Student: The target is the killer toxin Kp4 domain-containing protein from Heterodermia speciosa.

Target sequence: MHFTTATILSALAAVPLASGLGINCRGSSGCVGSSSTMRNLQSRMQGVPADAYFSNGEQIICNEHQICVFFQSISGVKRQSAAQLGLNDLVAHGCNICGSDPTEPGNDVSKGQLTVNWVSQTHPTWGYVAD

Starting minibinder sequence: MKVFEVPKEMTKKEKIKLLKEAYKYFKKEIKKLPKNNLKRIEILLQYIKGIIKDLEEDDDDDVGITPEELAHLLKVVRELVKKAKKKAKKAAKQ

All structures and binding effects here are computed, not measured, and may be mistaken.

What happens with tyrosine in place of the binder's Ile43?

Tutor: The design ranks far worse than the starting sequence, our reference. Ile43, on helix 2, rests against the target's Ser35, Thr37 and Ile97, and its backbone hydrogen-bonds to Asn96. With tyrosine, no reliable binding arrangement emerges, perhaps because the ring is too bulky there.

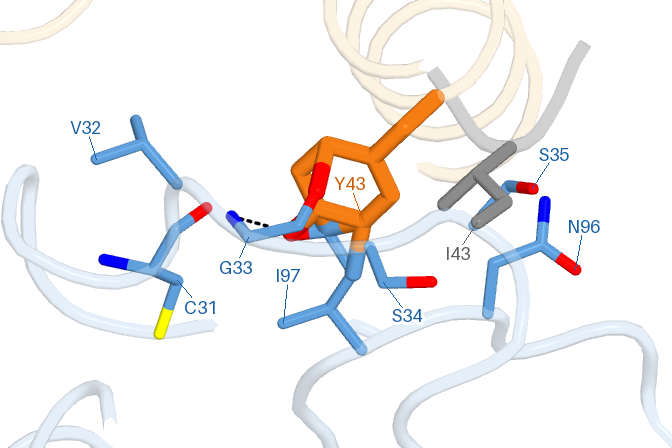
Tyrosine (orange) in place of Ile43 (gray), with target residues in blue, including Ser35, Asn96 and Ile97. Each close-up shows one of several predicted models, with close polar atoms joined by dashes; the discussion ignores those that don't recur across predictions.

Student: What about tyrosine in place of Arg40, phenylalanine in place of Tyr47 and alanine in place of Val76?

Tutor: Together they are predicted to be very damaging. In the reference, Arg40 hydrogen-bonds to the target's Val32 backbone, Tyr47 meets its Ile97, and Val76, on helix 3, touches its Val32. The variant's placement is uncertain, and no single mutation can be blamed.

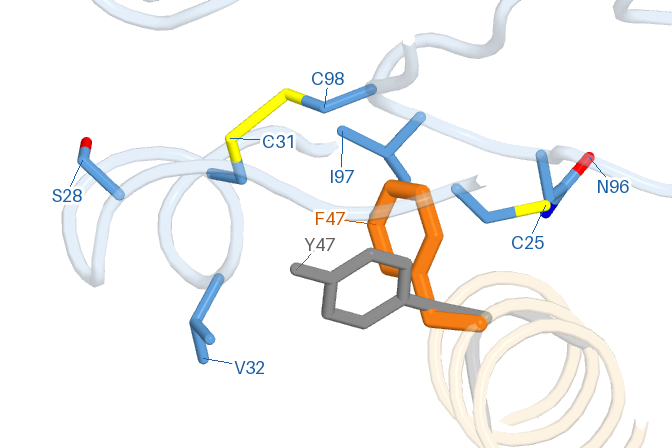
Phenylalanine in place of Tyr47, overlaid on the reference pose near the target's Cys31, Val32 and Ile97.

Student: And tyrosine in place of Asp54, with phenylalanine in place of Leu73?

Tutor: Predicted affinity decreases sharply. Asp54 lies against the target's Asn24 and Cys25, hydrogen-bonding to the Cys25 backbone, while Leu73 touches its Val32. Either ring might crowd its site, but the modelled complex is too uncertain to tell.

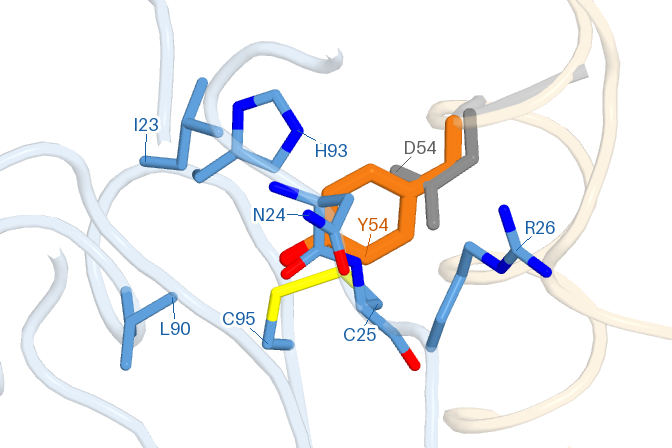
Tyrosine in place of Asp54, overlaid on the reference pose near the target's Asn24, Cys25 and His93.

Student: How does glutamine in place of Arg40 fare?

Tutor: It is predicted to be tolerated, ranking about level with the reference, which stays. Arginine, on helix 2, bonds to the target's Val32 backbone and leans on Gly33 and Ser35. Glutamine bonds to the Ser34 backbone instead and still touches Ser35, so the positive charge seems dispensable.

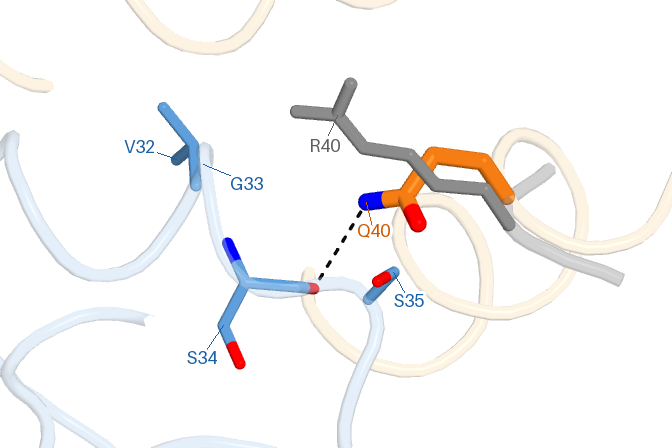
Glutamine in place of Arg40, beside the target's Val32, Gly33, Ser34 and Ser35.

Student: What about methionine in place of Leu44, arginine in place of Gly50 and arginine in place of Glu69?

Tutor: That design ranks far worse. In the reference, Leu44 meets the target's Val32, Gly50 only grazes its Cys25 and Gly94, and Glu69 has no lasting contact. The variant finds no dependable position. Arginine may not fit where glycine sits, though the mutations cannot be separated.

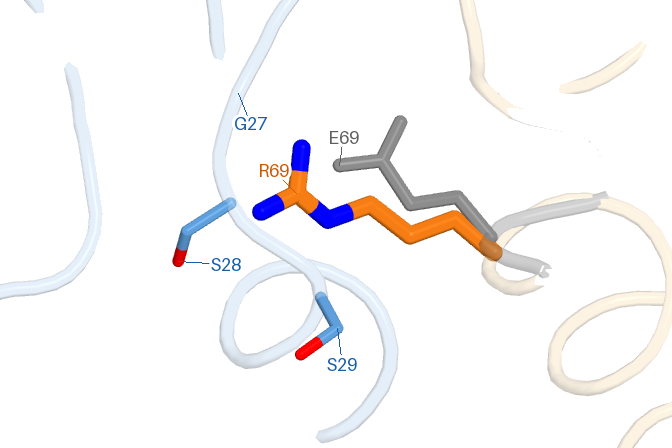
Arginine in place of Glu69, overlaid on the reference pose near the target's Gly27, Ser28 and Ser29.

Student: And leucine in place of His72?

Tutor: This is expected to reduce affinity. His72, on helix 3, lies against the target's Val32, and with leucine the binding arrangement becomes doubtful. Leucine ordinarily suits a valine neighbor, so a flat ring may matter more here than greasiness.

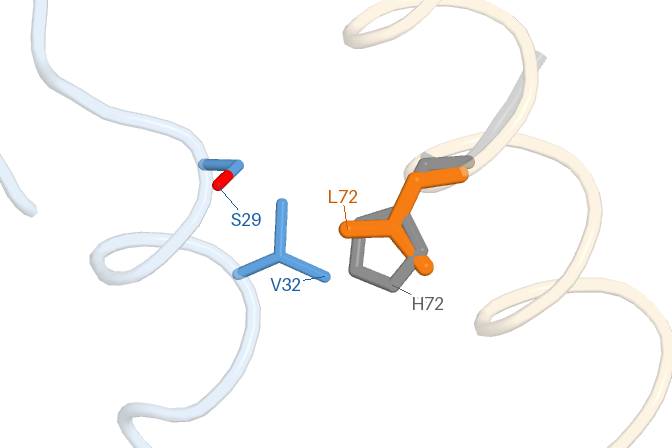
Leucine in place of His72, beside the target's Ser29 and Val32.

Student: What does methionine in place of Arg40 do?

Tutor: Predicted affinity decreases, and the binder is no longer placed with confidence. Methionine is long and flexible but cannot donate the hydrogen bond that arginine and glutamine each offer the target's backbone, a plausible reason for the difference.

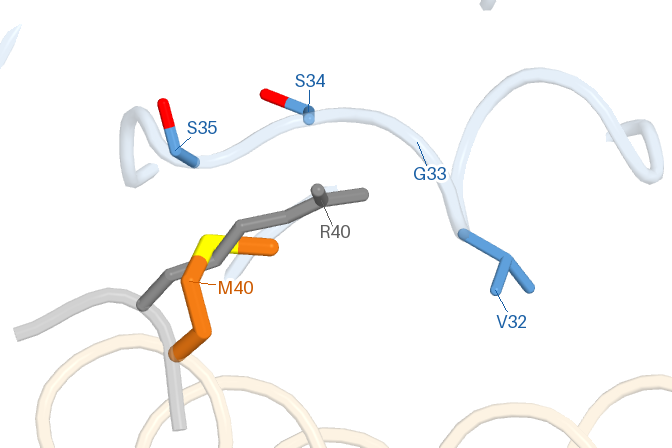
Methionine in place of Arg40, beside the target's Val32, Gly33, Ser34 and Ser35.

Student: How about serine in place of His72?

Tutor: It ranks worse, with no trustworthy pose. Serine is polar but probably too short to cover the target's Val32 as histidine does. Like leucine, it lacks a ring.

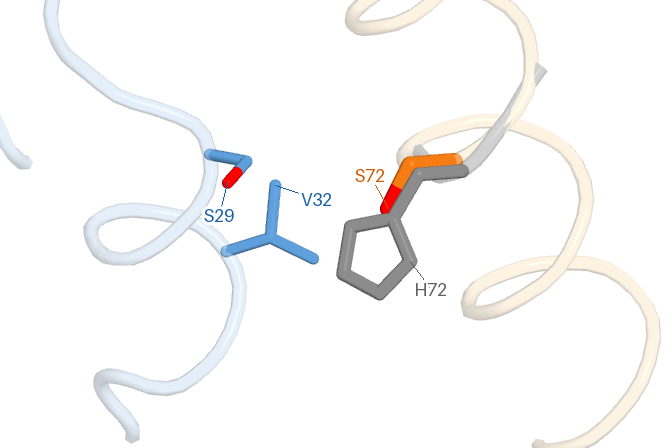
Serine in place of His72, beside the target's Ser29 and Val32.

Student: What about glutamine in place of Gly50, with alanine in place of Glu69?

Tutor: The pair is expected to reduce affinity greatly, and the pose is unresolved. Gly50 brings helix 2 close to the target's Cys25 and Gly94, so a side chain could obstruct it. But both designs that change Gly50 also remove Glu69, whose charge might matter even without steady contact.

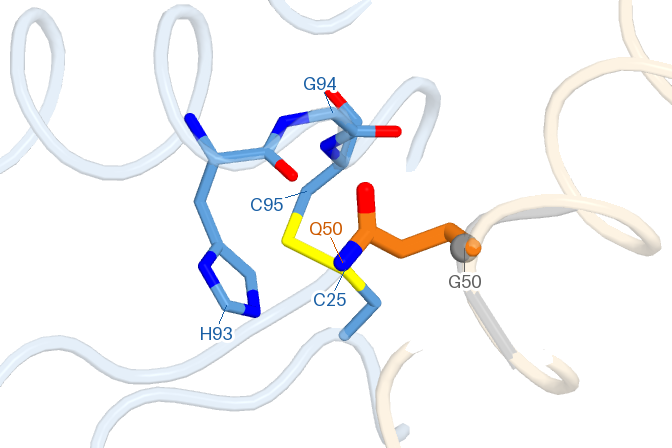
Glutamine in place of Gly50, overlaid on the reference pose near the target's Cys25, His93 and Gly94.

Student: And phenylalanine in place of Tyr47 on its own?

Tutor: That is predicted to be damaging. Tyr47 sits on the target's Ile97, and removing just its hydroxyl leaves the pose unreliable. The hydroxyl apparently matters, although that packing contact does not explain why.

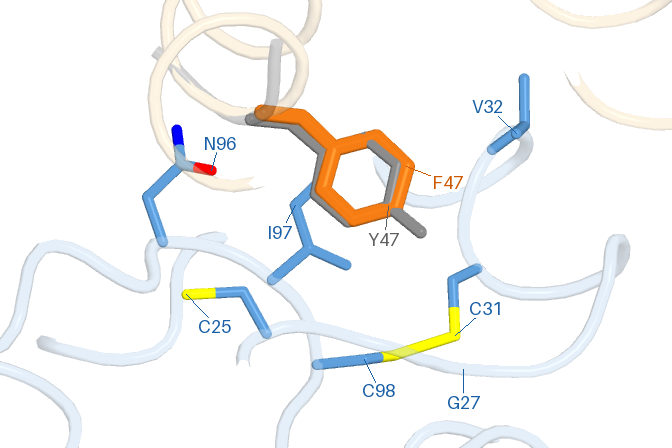
Phenylalanine in place of Tyr47, near the target's Cys25, Cys31, Val32 and Ile97.

Student: What happens with isoleucine in place of Leu44, leucine in place of Gln46 and threonine in place of Glu69?

Tutor: Predicted affinity decreases steeply, and no convincing complex forms. Leu44 normally touches the target's Val32, and Gln46 its Asn96. Altered branching, leucine against a polar neighbor, or the loss of Glu69's charge could each contribute.

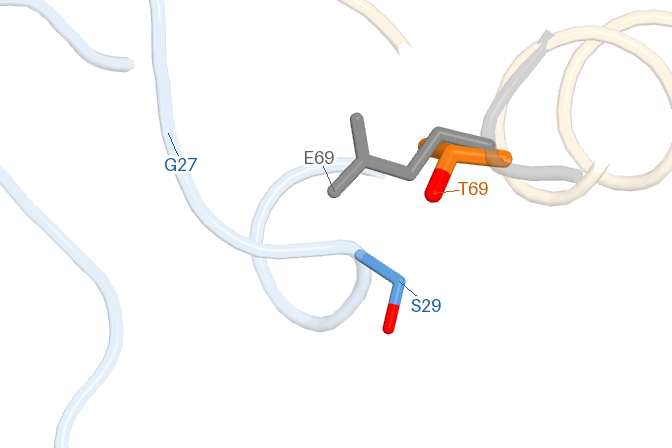
Threonine in place of Glu69, overlaid on the reference pose near the target's Gly27 and Ser29.

Student: How about aspartate in place of Tyr25, with phenylalanine in place of Ile51?

Tutor: This design ranks better and becomes the reference, carrying both mutations forward. Binder position 25, on helix 1, has no steady target contact before or after. Ile51 has none either, but Phe51 reaches from helix 2 to the target's Cys25 and Arg26. The binder's Tyr47 now touches Cys25 and hydrogen-bonds to its backbone, while the backbone of the binder's Val63 bonds to Arg26. The ring's reach is an appealing explanation, but the aspartate may contribute.

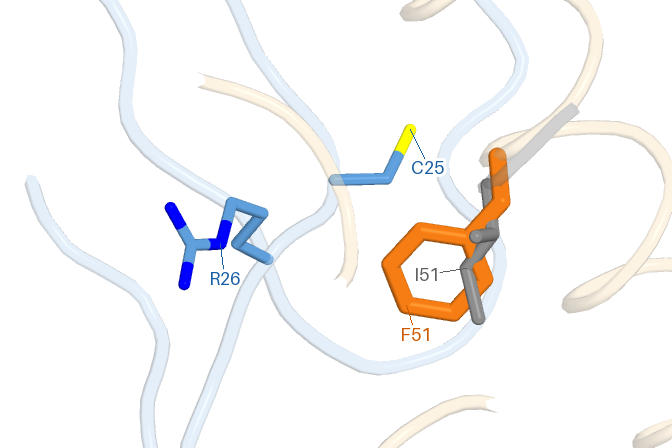
Phenylalanine in place of Ile51, beside the target's Cys25 and Arg26.

Student: What about lysine in place of Tyr47?

Tutor: It is predicted to be severely damaging. In this reference, Tyr47 nestles among the target's Cys25, Cys31, Val32 and Ile97 and bonds to the Cys25 backbone. Lysine gives no credible pose, presumably because a slender, charged chain fills that nonpolar patch poorly.

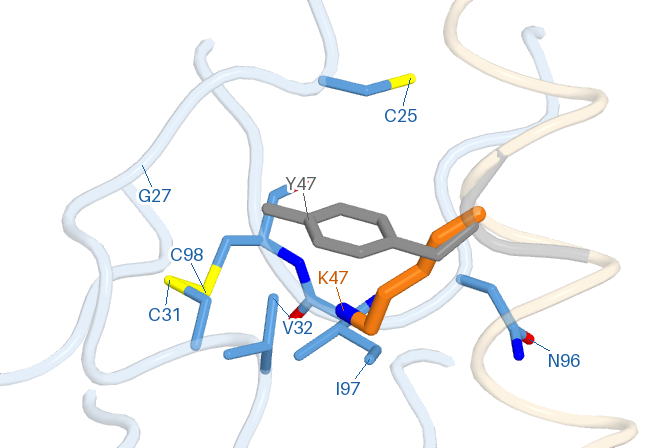
Lysine in place of Tyr47, overlaid on the reference pose near the target's Cys25, Cys31, Val32 and Ile97.

Student: And leucine in place of Phe51?

Tutor: The design ranks worse. Leucine keeps contact with the target's Arg26 but not Cys25. The binder's Tyr47 also loses its hold on Cys25, and its Asp54 loses a hydrogen bond to the target's His93. A new salt bridge from the binder's Asp58 to Arg26 apparently does not compensate. This supports a role for the larger ring itself.

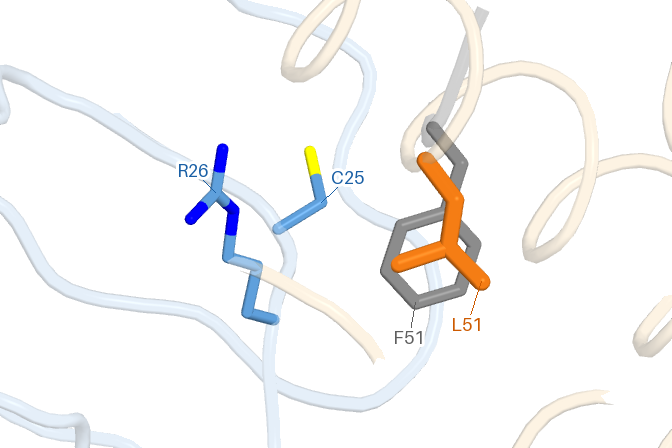
Leucine in place of Phe51, beside the target's Cys25 and Arg26.

Student: What does glutamate in place of Val63 do?

Tutor: It is expected to enhance affinity, and joins the reference. Val63, in a binder loop, touches the target's Leu21 and bonds to Arg26 through its own backbone. Glu63 merely brushes Ala18 and Leu21, so the contacts do not explain the gain. Attraction to the positive Arg26 is possible, but no salt bridge between them appears.

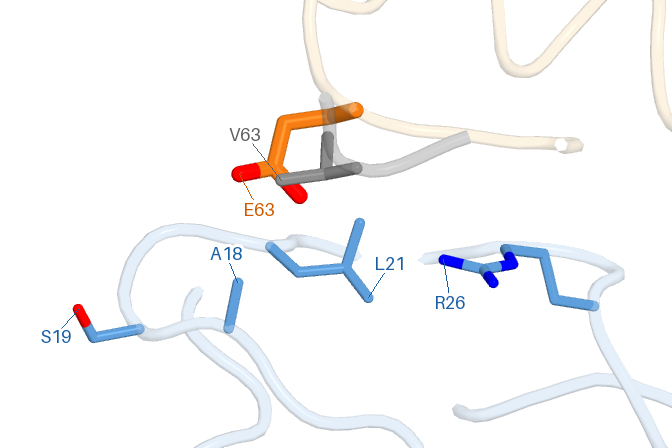
Glutamate in place of Val63, near the target's Ala18, Leu21 and Arg26.

Student: How about glutamine in place of Arg40, phenylalanine in place of His72 and lysine in place of Glu79?

Tutor: Predicted affinity increases greatly, and all three are kept. Gln40 hydrogen-bonds to the target's backbone at Ser34 as well as Val32. Phe72 covers the target's Ser29 and Val32, where histidine meets only Val32. Binder position 79 has no steady contact either way. The gain comes even though Tyr47 lets go of the target's Cys25, and Leu73 of its Val32. Glutamine alone makes little difference in the starting design, so a more hydrophobic ring at 72 is a plausible contributor, but it is never tested alone.

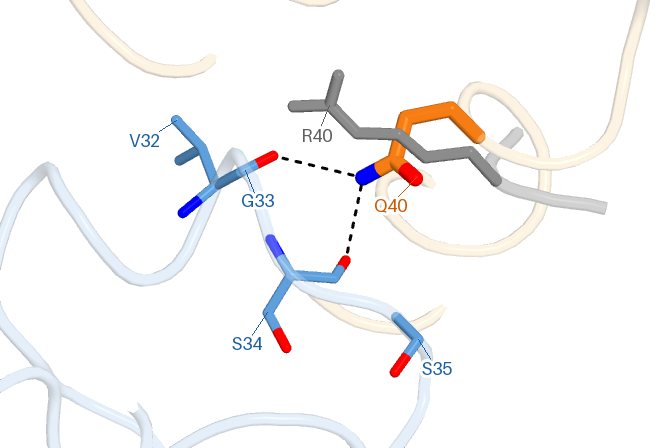
Glutamine in place of Arg40, beside the target's Val32, Ser34 and Ser35.

Student: Which design is best overall?

Tutor: This last one, which ranks far better than the start and has a confidently modelled interface. It carries Asp25, Gln40, Phe51, Glu63, Phe72 and Lys79.

Final sequence: MKVFEVPKEMTKKEKIKLLKEAYKDFKKEIKKLPKNNLKQIEILLQYIKGFIKDLEEDDDDDEGITPEELAFLLKVVRKLVKKAKKKAKKAAKQ

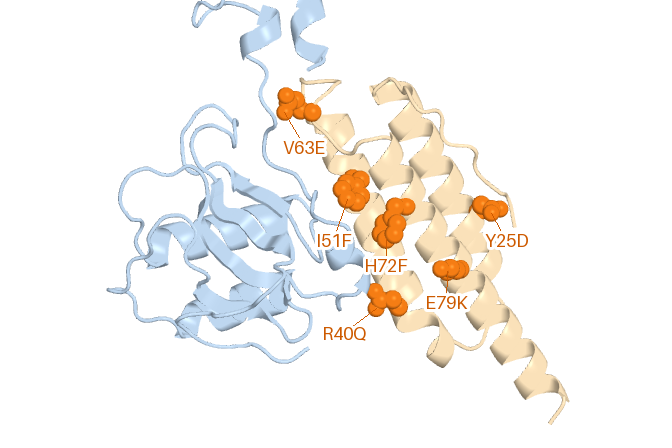
The final complex, with the target pale blue, the binder pale orange and the side chains that differ from the start as orange spheres.

Student: So what does this target want from a binder?

Tutor: The predictions favor nonpolar cover for the target's Val32 and Ile97, bordered by hydrogen bonds to its backbone. On binder helix 2, that means a hydrogen-bond donor such as glutamine at 40, compact isoleucine at 43, tyrosine at 47, and phenylalanine at 51 against the target's Cys25 and Arg26. On helix 3, they favor a ring at 72, joining Leu44 and Val76 around the target's Val32.

At the edges, the binder's Gln46 meets the target's Asn96, Lys53 bonds to His93, and Asp54 bonds to Cys25 and His93, though none is tested alone. Acidic residues seem to suit the area around the target's Arg26: in the final model, the binder's Glu69 forms a salt bridge with it and Glu63 bonds to it through the backbone.

The predictions argue against methionine at 40, tyrosine at 43, phenylalanine or lysine at 47, and leucine or serine at 72, and they prefer Phe51 to leucine. Enlarging Gly50 or replacing Glu69 also looks risky, although that evidence comes only from combined mutations.